# Minibinder replacements against a bacterial alkylphosphonate uptake protein

Target, alkylphosphonate uptake protein: MWRDYNWDSEDENKVELVVKDCNWNVLSNWDTVMATKDLKVKGGADIKRWDKFKNIRLTDNTEEIESGKMVLRTEFFKKI

Starting binder: SPSSEERDKVISEIIDIMGDIVQENPSSEILRMIIPILKMLMRYASRRNRRLIRSLIRRIKKILEALQ

Nothing was measured in a lab: all structures and effects on binding were computed predictions.

## Round 1: G19L and L52F

Binder Gly19, in helix 1, hydrogen-bonded through its backbone to target Asn55. Leu52, in helix 3, lay against target Asn29, Trp30 and Arg57, with a backbone hydrogen bond to Trp30. The predicted outcome of replacing both was a large decline in binding. No reliable pose emerged, perhaps because one or both larger side chains crowded the interface. The starting binder remained the reference, the best design so far.

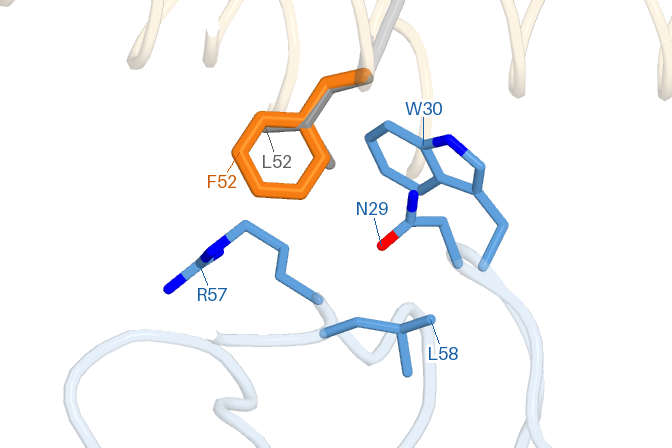
L52F overlaid on the earlier pose near target Asn29, Trp30 and Arg57, with the old side chain gray, the new one orange and target residues blue. In every panel, a dashed line is a polar contact in that particular model; the text goes by what most predictions agree on, which may be fewer bonds.

## Round 2: K61M

Binder Lys61, in helix 3, only grazed target Trp2. With methionine there, predicted binding was about on par with the reference, which was retained. Met61 found no lasting partner, suggesting a peripheral position.

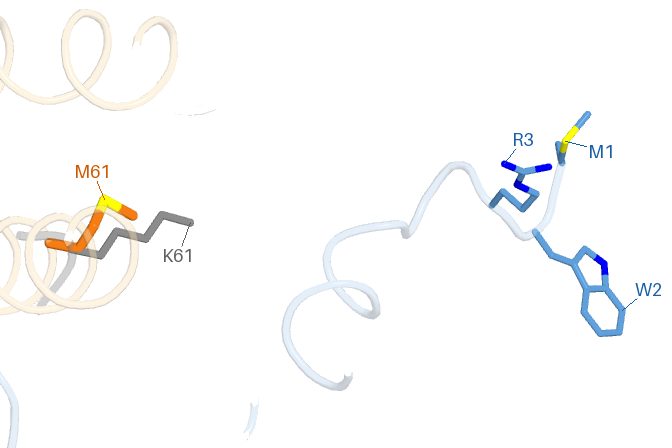
K61M beside target Met1, Trp2 and Arg3.

## Round 3: R54H and L56I

In helix 3, binder Arg54 rested on target Trp7 and Asp11, forming a salt bridge with the latter, while Leu56 lay against target Trp30. The pair greatly weakened predicted affinity and was dropped. The model could not place the binder reliably. Histidine's shorter, mostly neutral side chain or isoleucine's earlier branching could have been responsible.

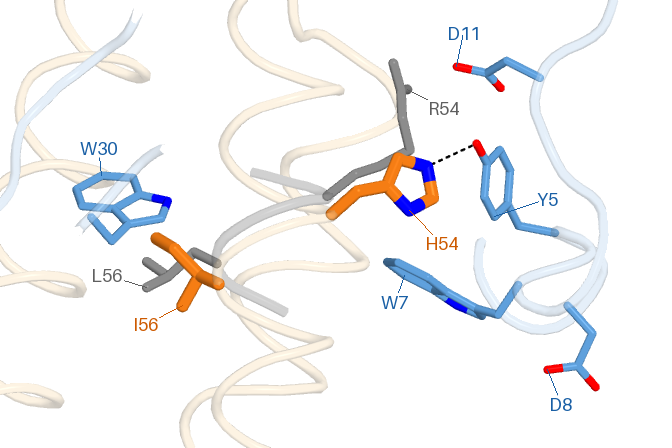
R54H and L56I with target Trp7, Asp11 and Trp30.

## Round 4: D16E

Binder Asp16, in helix 1, formed a salt bridge with target Arg57. According to the model, lengthening it had little effect on binding, and the reference stood. Glu16 merely brushed target Asn55, Arg57 and Gly68, so the bridge seemed dispensable.

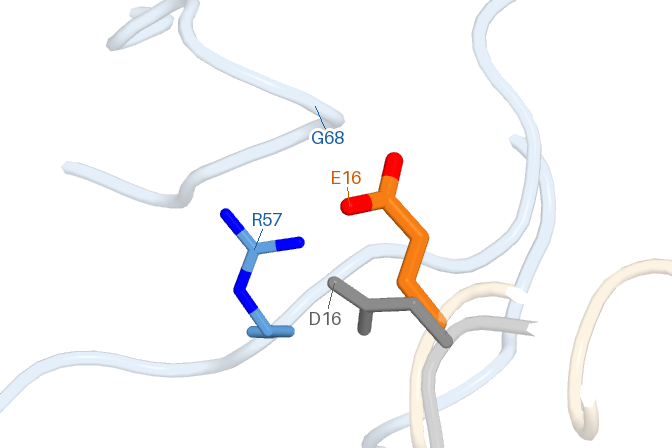
D16E near target Arg57 and Gly68.

## Round 5: K39R and R59K

Binder Lys39, in helix 2, touched target Trp7. Arg59, in helix 3, lay on target Trp30 and paired with Asp31. The computed outcome was essentially no change in binding, and neither replacement was kept. Arg39 had no stable contact, while Lys59 hydrogen-bonded to the target Trp30 backbone. Both preserved positive charge, which may have softened the exchange.

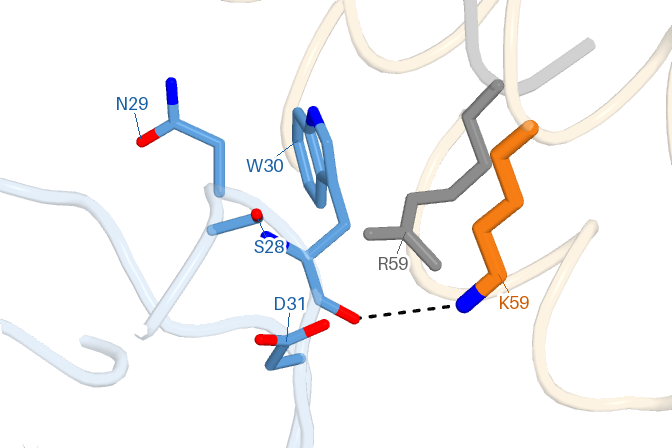
R59K beside target Trp30 and Asp31.

## Round 6: D20A

Binder Asp20, in helix 1, hydrogen-bonded to target Asn55. The alanine variant was predicted to bind more poorly than the reference and was discarded. It had no dependable pose. A methyl group cannot accept a hydrogen bond, so the carboxylate probably helped position this helix.

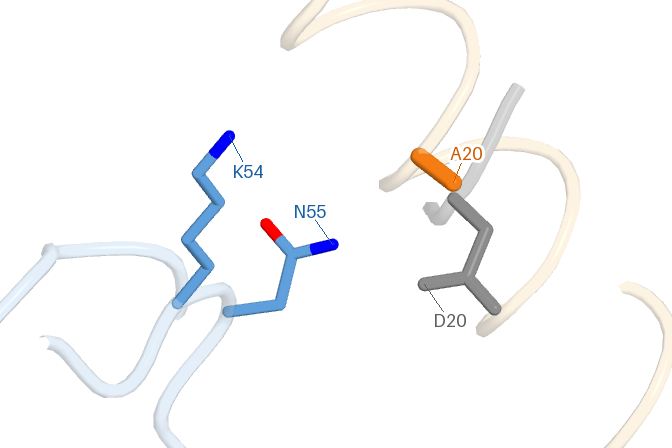
D20A near target Lys54 and Asn55.

## Round 7: Q23S

Binder Gln23, in helix 1, lay against target Lys54 and Asn55 and hydrogen-bonded to Asn55. Serine improved predicted affinity, and this variant became the reference. Ser23 hydrogen-bonded to target Lys54 instead. A short hydroxyl side chain may have fitted this spot better than a longer amide.

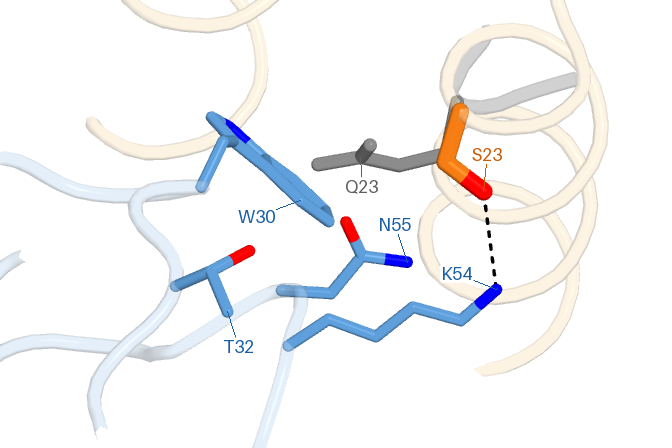
Q23S with target Lys54 and Asn55.

## Round 8: G19A and K61M

In the new reference, binder Gly19 only skimmed target Trp30 and Asn55, and Lys61 had no steady partner. The model indicated that the pair enhanced binding, and both were carried forward.

Ala19 nestled against target Trp30 and made a backbone hydrogen bond to Asn55. Binder Asp20 gained a salt bridge to target Lys54, and binder Ser55 a hydrogen bond to target Trp30. Met61 stayed unengaged and had been neutral alone in round 2, making alanine the likelier contributor. Its methyl could both fill a small gap and stabilize the helix.

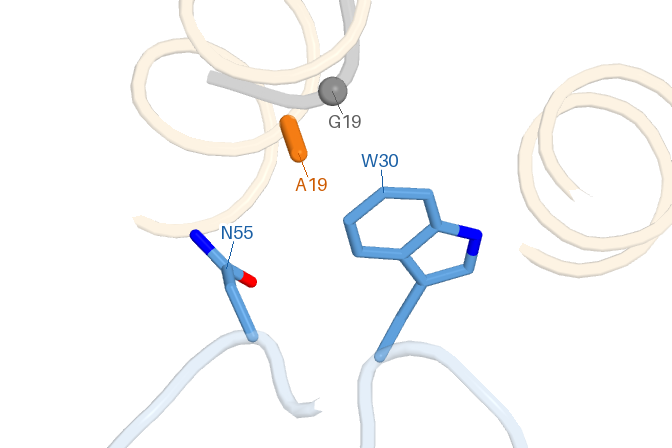
G19A beside target Trp30 and Asn55.

## Round 9: L52Y and L56F

Both binder leucines lay against target Trp30, with Leu52 also reaching Asn29 and Arg57. The predicted result was a steep decline in binding, and both replacements were rejected.

The aromatics kept those contacts, and Tyr52 added a hydrogen bond to the target Asn55 backbone. However, the pose shifted. Binder Ser12 gained a hydrogen bond to target Arg57, but binder Asp20, Ser55 and Arg59 lost their polar links to target Lys54, Trp30 and Asp31, respectively. The extra bulk apparently cost more than it supplied.

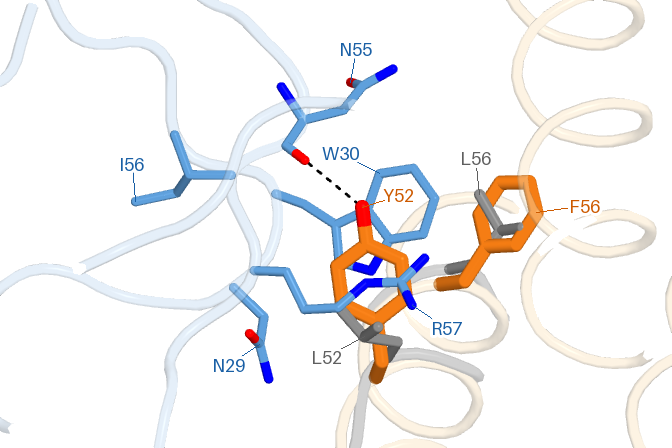
L52Y and L56F near target Asn29, Trp30, Asn55 and Arg57, with the old binder overlaid on the new pose.

## Round 10: I15E and R47K

Binder Ile15, in helix 1, sat against target Trp30, while Arg47, in helix 3, grazed target Asp11. The variant was modelled as a poorer binder and was set aside.

Glu15 still touched Trp30 and gained a salt bridge to target Arg57, whereas Lys47 had no lasting contact. Among other rearrangements, binder Arg51 approached the like-charged target Lys14. Placing a carboxylate against the tryptophan ring may have been costly, but neither replacement was tested alone.

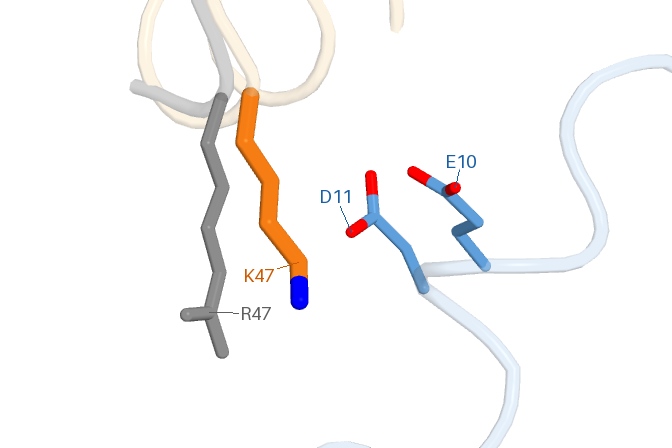
R47K near target Glu10 and Asp11.

## Round 11: L56N

Binder Leu56 lay against target Trp30. Asparagine sharply weakened predicted affinity, so leucine stayed. Asn56 still touched the ring, but binder Arg59 lost its salt bridge to target Asp31. A polar amide was probably a poor substitute for leucine's hydrophobic surface.

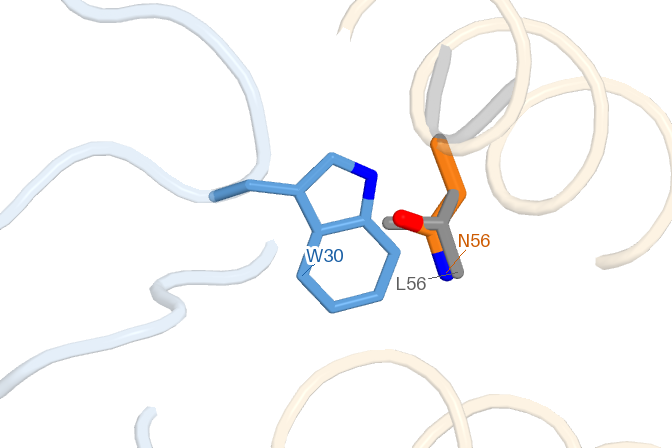
L56N beside target Trp30.

## Round 12: R48E

Binder Arg48, in helix 3, formed a salt bridge with target Glu66 and a hydrogen bond to the Leu58 backbone, while lying near the like-charged Arg57. The model indicated that charge reversal diminished binding, and it was not adopted. Glu48 held no steady contact, and binder Leu52 lost touch with target Asn29. Arginine's two attractions seemingly outweighed the nearby repulsion.

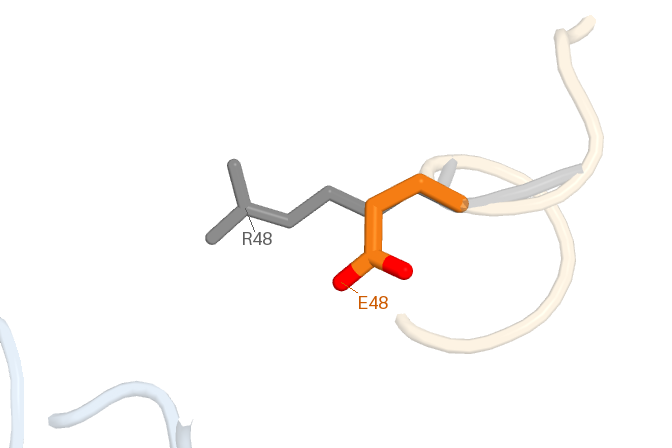
R48E, with no target residue close enough to be drawn.

## Round 13: L56F

This time binder Leu56, against target Trp30, was replaced with phenylalanine alone. The computed outcome was a large decline in binding, leaving the reference in place. Phe56 kept the ring contact and binder Ala19 gained contact with target Asn55, but the bridge from binder Asp20 to target Lys54 disappeared. Hydrophobicity alone thus seemed insufficient here, and Tyr52 was not needed to explain round 9.

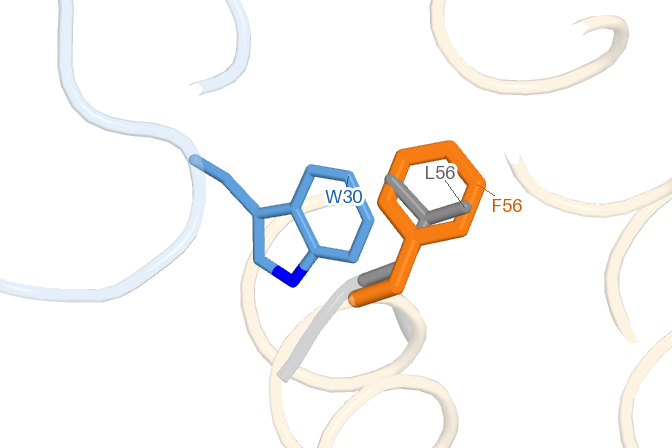
L56F beside target Trp30.

## Round 14: S55D and R59K

In helix 3, binder Ser55 hydrogen-bonded to target Trp30, while Arg59 lay on Trp30 and paired with target Asp31. The double variant was predicted to be a better binder and became the reference.

Asp55 touched and hydrogen-bonded to target Asn29, and Lys59 bonded to the Trp30 backbone. Binder Arg51 and Arg54 gained contacts with target Glu16, though the bridge from binder Asp20 to target Lys54 was lost. Aspartate suits an amide partner, and R59K had belonged to a neutral pair earlier, but neither replacement was isolated.

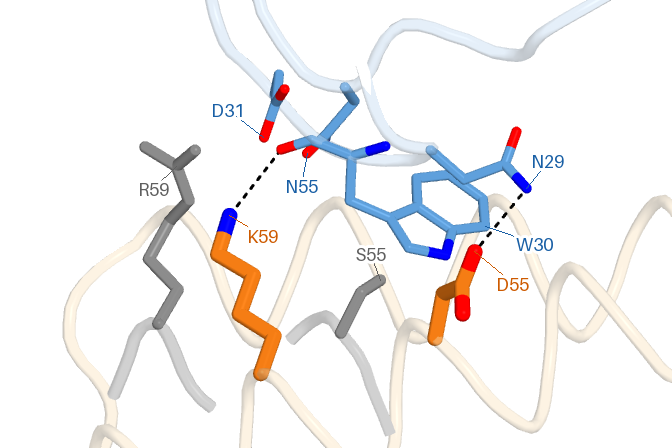
S55D and R59K with target Asn29, Trp30 and Asp31.

## Round 15: R32F

Binder Arg32, in helix 2, had no stable target contact. Phenylalanine left predicted affinity about as it was and was not kept. Binder Met61 now touched target Trp2, but Phe32 found no partner, consistent with a position outside the interface.

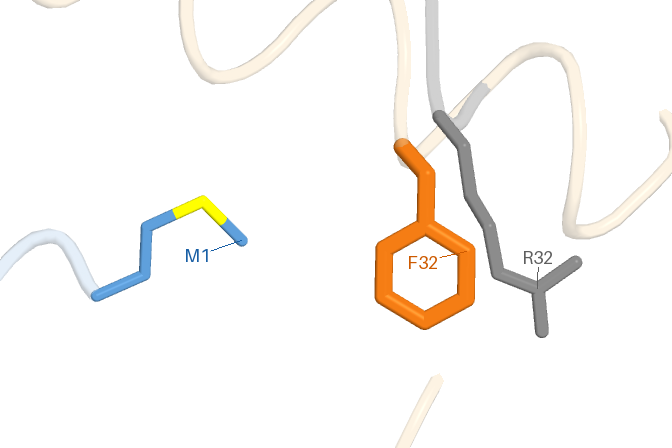
R32F near target Met1.

## Round 16: S23N and K59Y

Binder Ser23 touched and hydrogen-bonded to target Lys54, and Lys59 bonded to the target Trp30 backbone. According to the model, the pair greatly diminished binding, so both were dropped. Asn23 switched to target Asn55, the partner of the original glutamine, and Tyr59 had no lasting contact. Either lost hydrogen bond could have mattered.

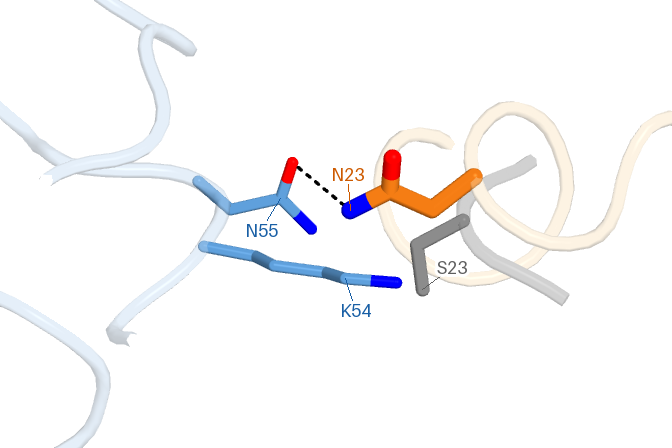
S23N beside target Lys54 and Asn55.

## Round 17: L56H

Binder Leu56 still rested on target Trp30. With histidine, the predicted outcome was a decline in binding, and the reference held. His56 kept that contact and binder Ala19 reached target Asn55, but binder Arg51 stopped packing against target Glu16. A flat, polar ring probably matched this site less well than leucine.

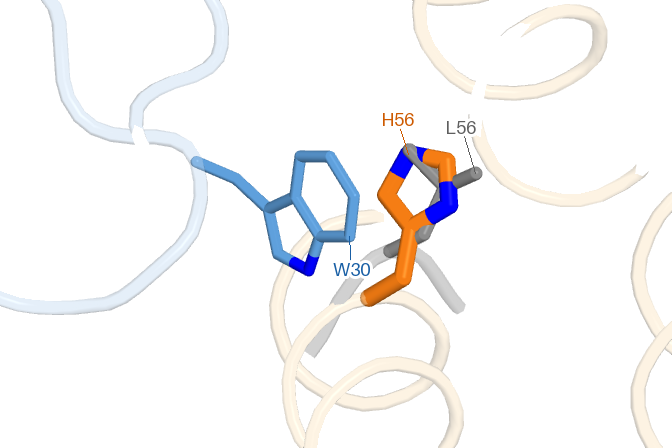
L56H beside target Trp30.

## Round 18: R51H

Binder Arg51, in helix 3, lay against target Glu16 and formed a salt bridge with it. The histidine variant was modelled as roughly equal to the reference and was not adopted. His51 only brushed target Glu16 and Asn29. Binder Arg54, also paired with Glu16 in the reference, may have made the bridge redundant.

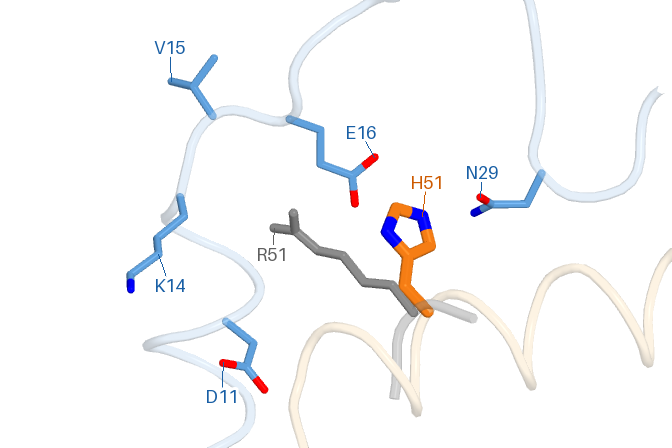
R51H near target Glu16 and Asn29.

## Round 19: A19F

Binder Ala19 sat against target Trp30, with its backbone bonded to target Asn55. Phenylalanine severely weakened predicted affinity and was rejected. No reliable pose was found. Together with the leucine-containing variant of round 1, this suggested room for little more than a methyl group.

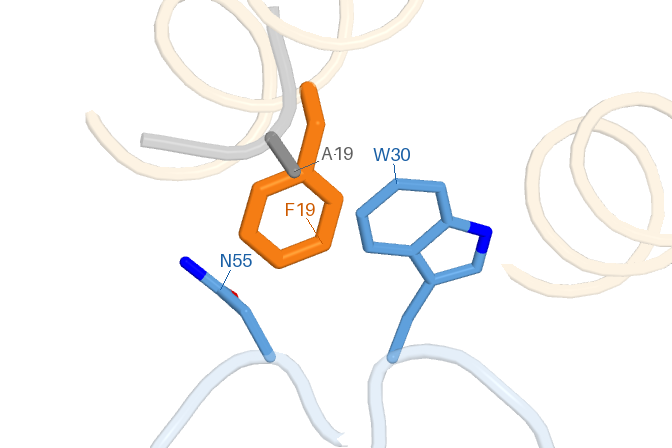
A19F beside target Trp30 and Asn55.

## The resulting design

The best design came from round 14 and carried G19A, Q23S, S55D, R59K and K61M. It was predicted to bind far better than the starting binder, with a confidently modelled interface.

Final binder: SPSSEERDKVISEIIDIMADIVSENPSSEILRMIIPILKMLMRYASRRNRRLIRDLIRKIMKILEALQ

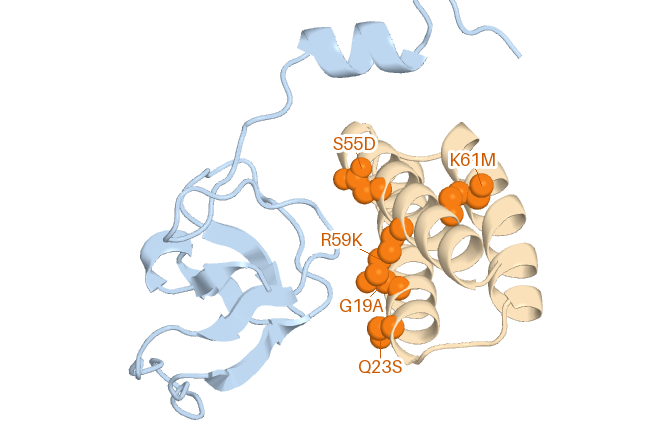
The final complex, with the target pale blue, the binder pale orange and side chains differing from the start as orange spheres.

## What the predictions favored

The interface centered on target Trp30, surrounded by binder Ile15, Ala19, Leu52 and Leu56. The predictions favored aliphatic side chains of closely matched size: alanine at 19, and leucine at 56 over phenylalanine, asparagine or histidine. Aromatics at 52 and glutamate at 15 also fared poorly, though only alongside other replacements.

Around this core, they favored binder Asp20 bonding to target Asn55, a small hydroxyl at 23 for target Lys54, and Arg48 for target Glu66 and the Leu58 backbone. Binder Asp55 and Lys59 were favored as a pair, engaging target Asn29 and the Trp30 backbone. Binder positions 16, 32, 51 and 61 tolerated the replacements tried.

The changes to avoid, by these predictions, were added bulk or polarity in the core around Trp30, removal of the carboxylate at binder position 20, and charge reversal at 48.